Reading a nanobody interface on a lysine-rich target, one mutation at a time

The target is a protein annotated as a sugar transporter from Flavobacteriaceae; the sequence here may be only one domain of it. The binder is a nanobody, and residues in both chains are numbered sequentially along the sequences shown.

Target sequence: MSKKKLEEGDIFYAHQNGKYFFGKILLDVSKRILLKEPQNLGLKFFSGCCLAQVYSGIYDTPNLENKEVIIPSTFIFTKYFYSKKYKVDWTHYDHEPIDYKELDFPEALQSVHQKGICFVKGELELKTKITSEQFDNEYKIMKGIKGSFNSLIDYACYYQDRKDLMEVESKRYLDWSDFRFSPKKRQEIYRQIGEDMNQSYYEMALKHSHDLGRFYQ

Starting binder sequence: QVQLVESGGGSVQAGGSLRLSCAASGNISDLKAMGWFRQGPGKEREGVASIYLRNGGAYYTDSVKGRFTISQDNAKNTIYLQMNSLKPEDTAMYFCAGDDDYFNPDSPSDEIDYWGRGTQVTVSS

Co-folded model of the target and the binder:
Amino acid sequence: MSKKKLEEGDIFYAHQNGKYFFGKILLDVSKRILLKEPQNLGLKFFSGCCLAQVYSGIYDTPNLENKEVIIPSTFIFTKYFYSKKYKVDWTHYDHEPIDYKELDFPEALQSVHQKGICFVKGELELKTKITSEQFDNEYKIMKGIKGSFNSLIDYACYYQDRKDLMEVESKRYLDWSDFRFSPKKRQEIYRQIGEDMNQSYYEMALKHSHDLGRFYQ
Amino acid sequence: QVQLVESGGGSVQAGGSLRLSCAASGNISDLKAMGWFRQGPGKEREGVASIYLRNGGAYYTDSVKGRFTISQDNAKNTIYLQMNSLKPEDTAMYFCAGDDDYFNPDSPSDEIDYWGRGTQVTVSS
């Protein structure tokens, strides 16, 4: 009943300390992408994860009043939703189909053998001018976050100025692990890769011959 | 229930090679992924490699990329870890892992269902 597997498009709420927090499952990386393309460029770094969205609002009842978004997308290890060791309190709430052309992805750096330090966003893996020294010293492991289930609650509290509702302060935040939350660094990275920050992910990826739609037939 | 049995551990000089095997038995039709984790003296268990059983997709932790190769033989329900260019820091108890969902070396090990008893790998200077 509760604890049915969450699927892409499912909206759920989490309950902690008498408060309700809403999220949506956007993409199951392993099932949607990596079963078909196990060495997908950017997405191979997020095997075993799903992409989740966090809605704004911290509610006293489990009723979603609006669908404003505070976290457009973040990677979560899928296993955390079904933890056998830790009790996670979520409930299926609703379902809205995913429009893959509207998906957006965290923006990170990865060290790629024989290619160097690359910008990674969804399927994209684009060379940068960042040296290994700069990567280690200046970017504080901008490898992209792969969070726990509780990371979603932490982000909902932290980015809405409600640290008083957090059980444990998060060890990592998006403003130093996702360029979308770091405007000055983002401008520089987009300059280095020669891309426009104002295009959709789908448009940008298509320019690089990555049609996300091929996984949604 | 799934049983995982490792073999192939041993002692080797730095620069040498070893091949680990893990045979799966029992109710294995639900397994989607298998892999290798290791635990060195005084350290936490860490992921090494994983493989998706349906398509052979392989994933590695950074410290072993280019040196270790995970593979499978579906006819024998067995996975392998070929370990080349071994270093003293590779010394650890190596555990076979399996699950009815997908995981990678970074996945939280305490959320993975099935474990072997481990096989010791010791790399001398």
């Amino acid at each position: 009943m509760s604890k049915k597997k969450l699927e892409e498009g499912d909206i759920f709420y989490a309950h902690q300390n008498g408060k309700y927090f809403f999220g949506k499952i956007l993409l199951d990386v392993s099932k949607r992408i990596l079963l078909k393309e196990p060495q997908n460029l950017g997405l191979k770094f997020f095997s075993g994860c799903c992409l989740a969205q966090v809605y704004s609002g911290i509610y006293d009842t489990p009723n979603l009043e609006n669908k404003e978004v505070i976290i457009p997308s973040t990677f979560i290890f899928t296993k955390y939703f079904y933890s056998k060791k830790y009790k996670v309190d979520w409930t299926h709430y609703d379902h809205e189909p995913i429009d893959y052309k509207e998906l957006d992805f965290p923006e990170a750096l990865q060290s790629v053998h024989q290619k160097g330090i690359c910008f990674v966003k969804g399927e994209l893996e684009l060379k940068t001018k960042i040296t290994s020294e700069q990567f280690d010293n200046e970017y504080k492991i901008m490898k992209g976050i792969k969070g726990s289930f509780n990371s979603l609650i932490d982000y909902a509290c932290y980015y809405q100025d409600r640290k008083d509702l957090m059980e444990v302060e998060s060890k990592r935040y998006l403003d130093w692990s996702d360029f979308r939350f770091s405007p000055k660094k983002r401008q520089e990275i987009y300059r280095q890769i020669g891309e426009d920050m104002n295009q959709s992910y789908y448009e940008m990826a298509l320019k690089h011959s990555h049609d996300l739609g091929r996984f949604y037939q | 229930q799934v049983q995982l049995v490792e073999s192939g551990g041993g002692s080797v000089q730095a620069g040498g090679s070893l091949r680990l095997s893990c045979a799966a038995s029992g109710n294995i039709s639900d397994l989607k992924a298998m892999g290798w984790f290791r635990q060195g003296p005084g350290k936490e268990r860490e992921g090494v490699a994983s493989i998706y059983l349906r398509n052979g997709g392989a994933y590695y932790t950074d410290s072993v990329k280019g040196r270790f190769t995970i593979s499978q033989d579906n006819a024998k329900n067995t996975i392998y870890l070929q370990m080349n260019s071994l270093k003293p820091e590779d010394t650890a108890m190596y555990f076979c892992a399996g699950d009815d969902d997908y995981f990678n070396p970074d996945s939280p090990s305490d959320e993975i269902d099935y474990w072997g008893r481990g096989t010791q790998v010791t790399v001398s200077s």

The site on the target combines helices and loops with a short piece of strand. Its most obvious feature is positive charge: Lys5, Lys31, Lys44, Lys79, Lys84, Lys85 and Lys146 all lie in or around it. Among the lysines are greasy and aromatic residues, chiefly Leu34, Leu35, Phe77, Tyr80 and Tyr86, with small polar spots at Ser30, Ser47 and Ser83.

The starting binder meets this surface mostly with its second and third binding loops, CDR2 and CDR3. CDR3 carries many acidic residues that face the lysines. Every structure and every outcome below is computed; nothing has been measured in the laboratory. Each variant is compared with the current lead, meaning the best design up to that point. Try to guess each result from the chemistry before reading on.

1. The first mutation is Tyr102Leu, in CDR3 of the binder. Tyr102 lies against Ser30, Lys31 and Leu35 of the target. The predicted interface of Tyr102Leu is likely much worse than that of the current lead, so Tyr102 stays. The model cannot place this variant with confidence, so there are no new contacts to read. Leucine is greasy but lacks the flat aromatic ring, and losing that ring is a plausible reason.

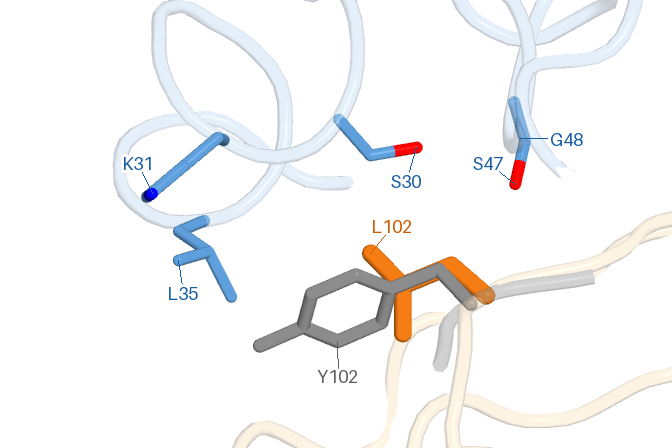
Tyr102Leu, with the old side chain in gray, the new one in orange and target residues, including Ser30, Lys31 and Leu35, in blue. Dashes in these pictures mark polar contacts in a single prediction; the text follows the consensus of the predictions, so the two can differ.

2. Asp106Gly also falls in CDR3. Asp106 forms a salt bridge with the target's Lys146. If Asp106Gly goes ahead, the current lead is predicted to be by far the better binder of the target, and it is kept. Again the binder has no reliable placement. Glycine has no side chain to offer Lys146, so the lost negative charge probably matters.

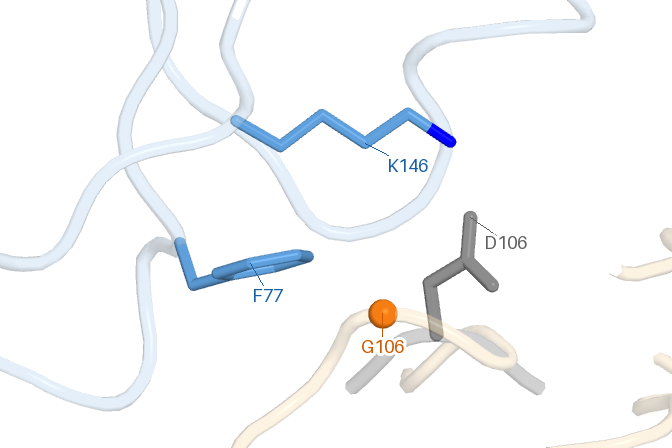
Asp106Gly beside Phe77 and Lys146 of the target.

3. Asp99Glu is a gentler change: both residues are acidic, but glutamate is one carbon longer. Asp99 forms a salt bridge with Lys79. If Asp99Glu is applied to the binder, binding is predicted to go down sharply, and Asp99 remains. No dependable pose comes with the variant. Charge is preserved, so it cannot explain the drop; the extra length may fit poorly here, though the contacts do not show it.

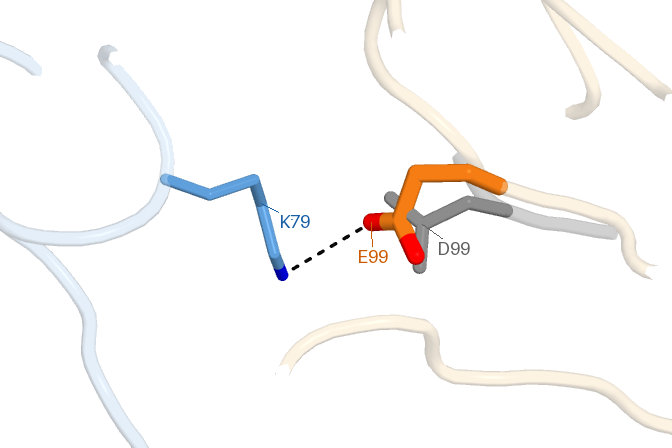
Asp99Glu beside Lys79 of the target.

4. This variant has two mutations, Asp106Asn and Asp110Glu. Asp106 pairs with Lys146, as before. Asp110 lies along Lys85, forms a salt bridge with it and hydrogen-bonds to Tyr86. After both changes, the binder is predicted to bind much more loosely, so neither is carried forward. The new arrangement is too uncertain to describe. Asparagine is polar but uncharged, so a weaker attraction to Lys146 may contribute; the pair does not reveal how much each mutation matters.

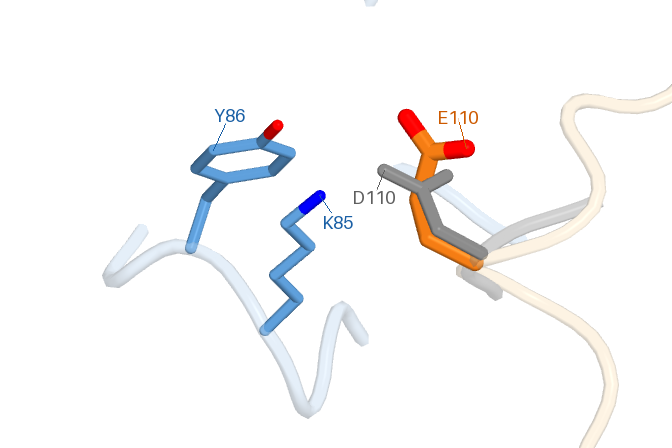
Asp110Glu, laid onto the earlier design's pose, beside Lys85 and Tyr86 of the target.

5. Glu111Pro changes a well-connected CDR3 residue. The backbone of Glu111 hydrogen-bonds to Lys79, while its side chain hydrogen-bonds to Ser83 and to the backbone of Lys84; the residue also lies against Lys79 and Ser83. The predicted interface of Glu111Pro is likely much worse than that of the current lead, which is unchanged. No trustworthy pose is available. Proline stiffens the backbone and limits its hydrogen bonding, a likely problem at a position that uses its backbone.

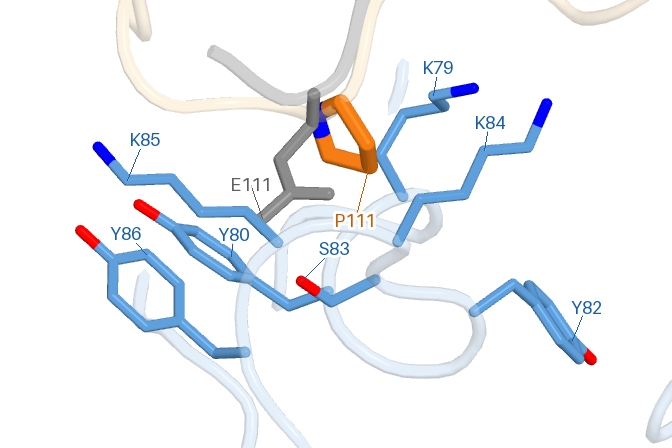
Glu111Pro, laid onto the earlier design's pose, near Lys79, Ser83 and Lys84 of the target.

6. Asn104Asp swaps a neutral side chain for a charged one of nearly the same size. Asn104 sits against Ser47, hydrogen-bonding to both its side chain and its backbone. If Asn104Asp goes ahead, the current lead is predicted to be outperformed as a binder of the target, so this variant becomes the new lead. Asp104 still touches Ser47, but its hydrogen bonds there give way to a salt bridge with Lys146. Elsewhere, Ala58 loses a backbone hydrogen bond to Gln39. The added negative charge probably suits this lysine-rich surface.

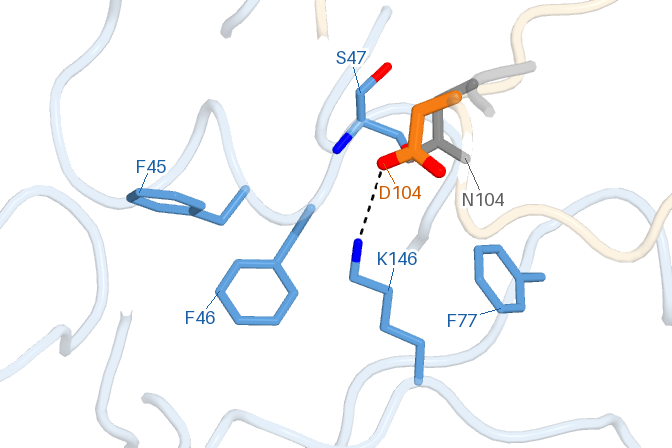
Asn104Asp near Ser47 and Lys146 of the target.

7. Two mutations come together: Asn55Leu in CDR2 and Asp104Asn, which reverses the previous change. Asn55 hydrogen-bonds to the backbone of Leu34 and Leu35 and touches Pro38. Asp104 contacts Ser47 and pairs with Lys146. If both are applied to the binder, binding is predicted to go down sharply, so Asn55 and Asp104 stay. The variant's pose is not reliable. Leucine cannot replace asparagine's side-chain hydrogen bonds, which may be part of the cause, but the two effects cannot be separated.

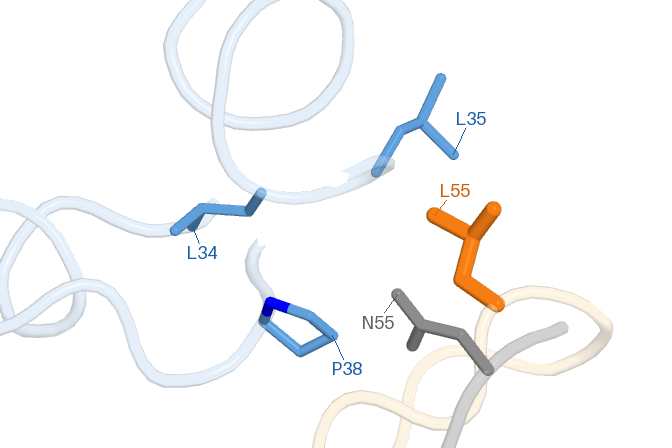
Asn55Leu beside Leu34, Leu35 and Pro38 of the target.

8. Asp101Glu lengthens another acidic CDR3 residue. Asp101 forms a salt bridge with Lys5. After Asp101Glu, the binder is expected to bind much more loosely, and the lead keeps Asp101. The model offers no firm placement. The negative charge is still there, so the known contacts do not explain this result.

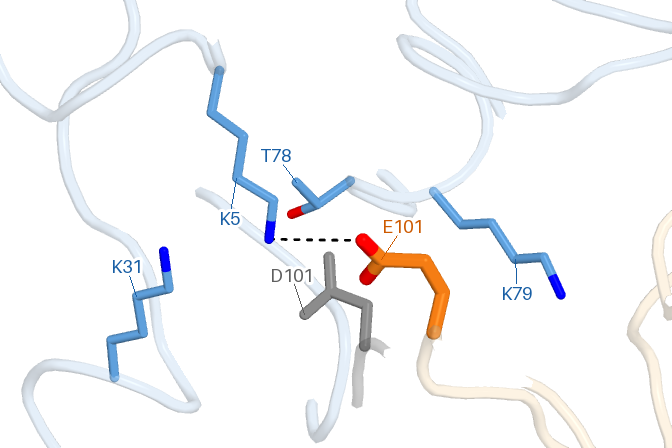
Asp101Glu near Lys5, Lys31 and Lys79 of the target.

9. Ser107Asn replaces a small polar residue with a larger one. Ser107 rests against Phe77. The predicted interface of Ser107Asn is likely much worse than that of the current lead, so Ser107 is retained. The new contacts cannot be read with confidence. One modest contact with Phe77 is too little to account for so large a drop, and the cause stays open.

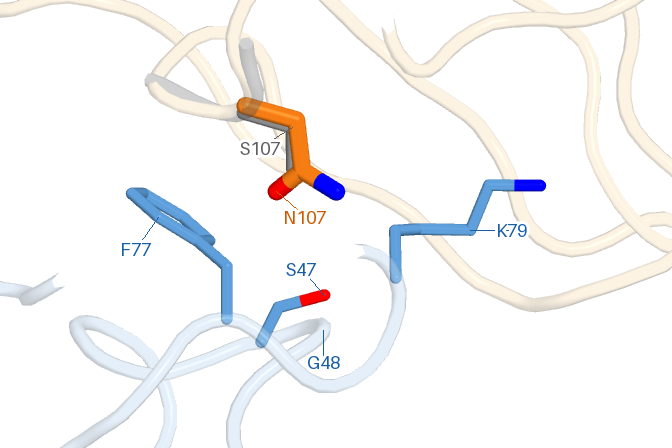
Ser107Asn, laid onto the earlier design's pose, near Phe77 and Lys79 of the target.

10. Tyr52Trp exchanges one aromatic residue for another in CDR2. Tyr52 hydrogen-bonds to Ser30 and Ser47 and lies against Ser30 and Leu34. If Tyr52Trp goes ahead, the current lead is predicted to be much the better binder of the target, and Tyr52 is kept. No clear pose emerges. Tryptophan is bulkier and lacks tyrosine's hydroxyl group, so a poorer match to this partly polar spot is plausible.

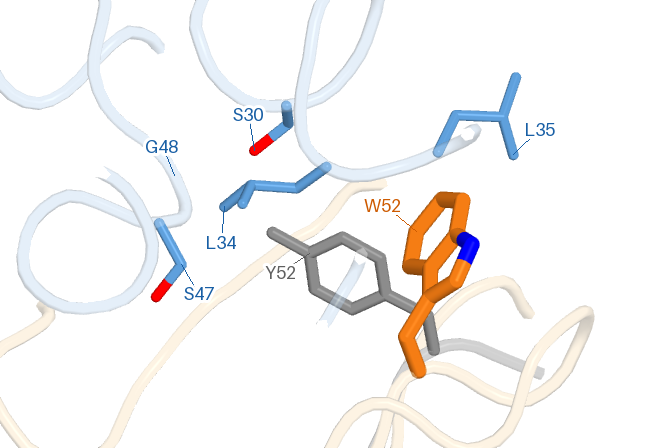
Tyr52Trp near Ser30, Leu34 and Ser47 of the target.

11. Asp101Trp returns to the position facing Lys5. In the current lead, Asp101 still holds its salt bridge there. If Asp101Trp is applied to the binder, binding is predicted to go down sharply, so the aspartate stays. The variant cannot be placed reliably. Tryptophan is large and uncharged, and the lost attraction to Lys5 is a likely contributor.

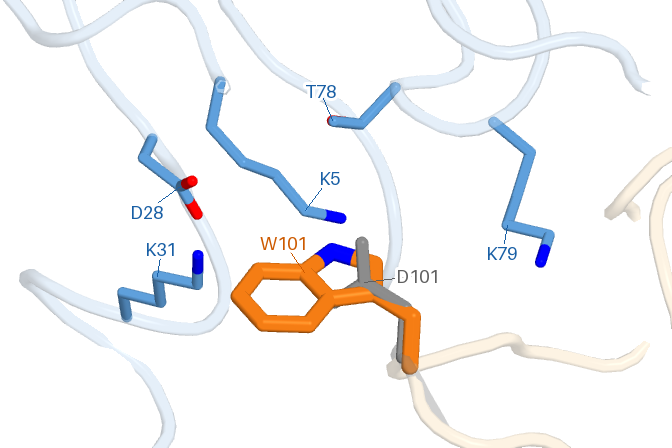
Asp101Trp, laid onto the earlier design's pose, near Lys5 and Lys79 of the target.

12. Glu111Leu revisits position 111. Glu111 now touches Lys79, Tyr80 and Ser83, hydrogen-bonds to Ser83 and keeps its backbone hydrogen bond to Lys79. After Glu111Leu, the binder is predicted to bind more tightly, and the variant becomes the new lead. Leu111 keeps the backbone bond and the contacts with Lys79 and Tyr80, and it gains Tyr86 while giving up Ser83. Nearby, Asp113 shifts its salt bridge from Lys84 to Lys79. A greasy side chain probably suits the two tyrosines.

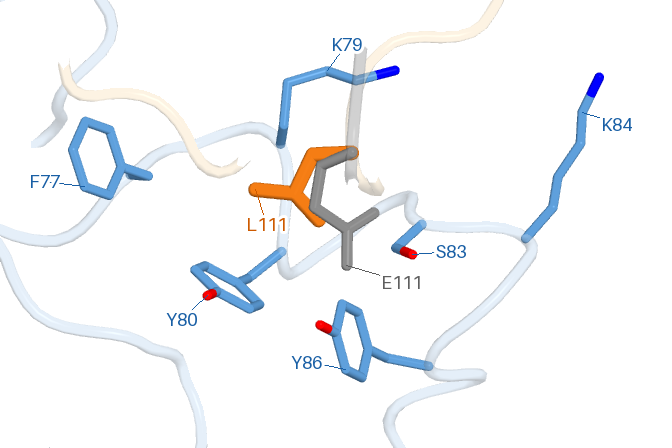
Glu111Leu near Lys79, Tyr80, Ser83 and Tyr86 of the target.

13. Asp101Glu and Ser107Asn now appear together, in a lead that carries Leu111. Asp101 pairs with Lys5, and Ser107 rests against Phe77. The predicted interface of this double variant is likely better than that of the current lead, so both mutations are carried forward. Glu101 keeps the salt bridge with Lys5 and also touches Lys5, Lys79 and Tyr82; Asn107 stays against Phe77. Asp100 gains a salt bridge with Lys79 and Asp106 a contact with Phe77, while Leu111 loses its backbone hydrogen bond. The longer glutamate may help through its wider contact. Each mutation alone was predicted to be harmful in an earlier lead, so the benefit may depend on the pairing, on Leu111, or on both.

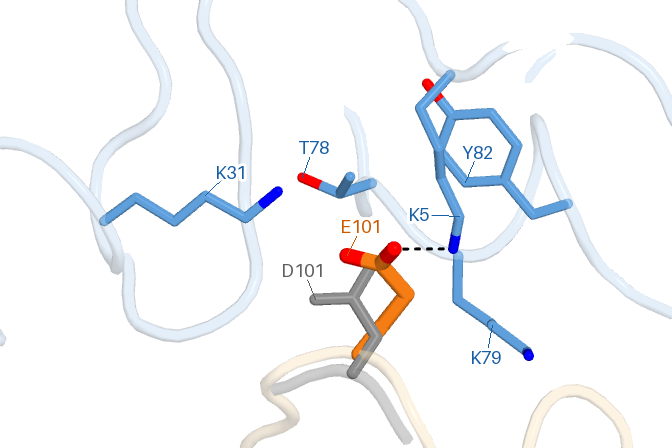
Asp101Glu near Lys5, Lys79 and Tyr82 of the target.

14. Asp100Leu removes an acidic residue that forms a salt bridge with Lys79. If Asp100Leu goes ahead, the current lead is predicted to be by far the better binder of the target, and Asp100 remains. The pose is again too uncertain to interpret. Leucine cannot pair with a lysine's charge, which is the likeliest reason.

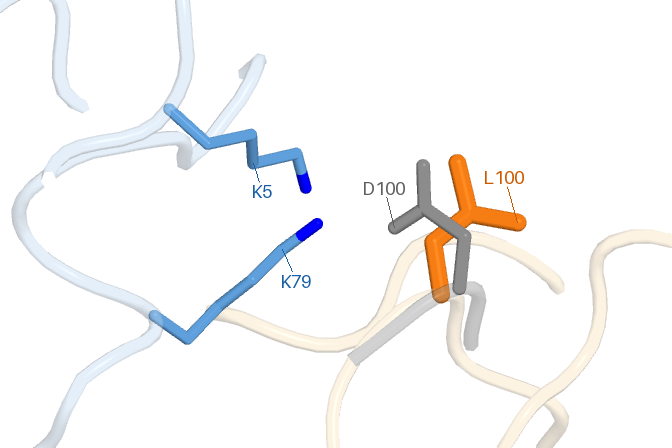
Asp100Leu, laid onto the earlier design's pose, near Lys5 and Lys79 of the target.

15. Phe103Ser and Asp104Tyr come as a pair. Phe103 makes only slight contact with Ser47 and Gly48, and Asp104 lies against Ser47. If both are applied to the binder, binding is predicted to go down sharply, so neither is kept. Here the new contacts can be read: Ser103 still grazes Ser47 and Gly48, and Tyr104 touches Phe45 as well as Ser47. But Tyr52 loses its hydrogen bond to the backbone of Gly48, Asn55 loses one to the backbone of Leu34, and Tyr59 loses contact with Leu34. This weakening of CDR2 may explain the drop, though neither mutation can be singled out.

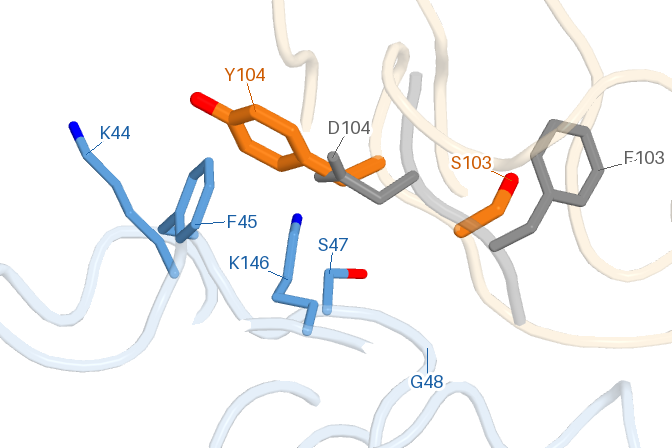
Phe103Ser and Asp104Tyr near Phe45, Ser47 and Gly48 of the target.

The best design overall is therefore the lead from the thirteenth variant. It carries Asn104Asp, Glu111Leu, Asp101Glu and Ser107Asn, and is predicted to be far better than the starting binder.

Final binder sequence: QVQLVESGGGSVQAGGSLRLSCAASGNISDLKAMGWFRQGPGKEREGVASIYLRNGGAYYTDSVKGRFTISQDNAKNTIYLQMNSLKPEDTAMYFCAGDDEYFDPDNPSDLIDYWGRGTQVTVSS

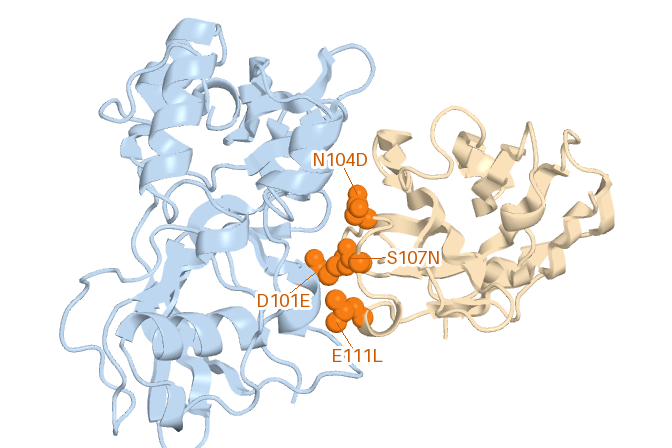
The whole final complex, with the target in pale blue, the binder in pale orange and the side chains that differ from the start as orange spheres.

What does this target want from a binder? Above all, the predictions favor acidic side chains in CDR3, facing the lysines. Asp99 and Asp100 meet Lys79, Glu101 meets Lys5, Asp106 meets Lys146 and Asp110 meets Lys85. Neutral replacements at 100, 101 and 106 are all predicted to be costly, although at 106 asparagine was tried only alongside another mutation.

Charge alone is not enough. Glutamate is disfavored at 99, while at 101 it is favored only together with Asn107 and in the presence of Leu111. At 104, aspartate is favored over asparagine, yet its salt bridge with Lys146 is absent from the final model, so that contact may not be the whole story.

Tyrosine is favored at 102, against Ser30, Lys31 and Leu35, and at 52, where it combines an aromatic ring with hydrogen bonding. The predictions advise against leucine at 102 and tryptophan at 52. Asn55 appears useful for its hydrogen bonds to the backbone of Leu34 and Leu35, but its replacement was never tested alone. At 111, the predictions favor leucine beside Tyr80 and Tyr86, and disfavor proline.

The broad lesson the predictions favor is to match lysines with well-placed acids, to meet greasy and aromatic patches with side chains of the same kind, and to retest a mutation when its surroundings change.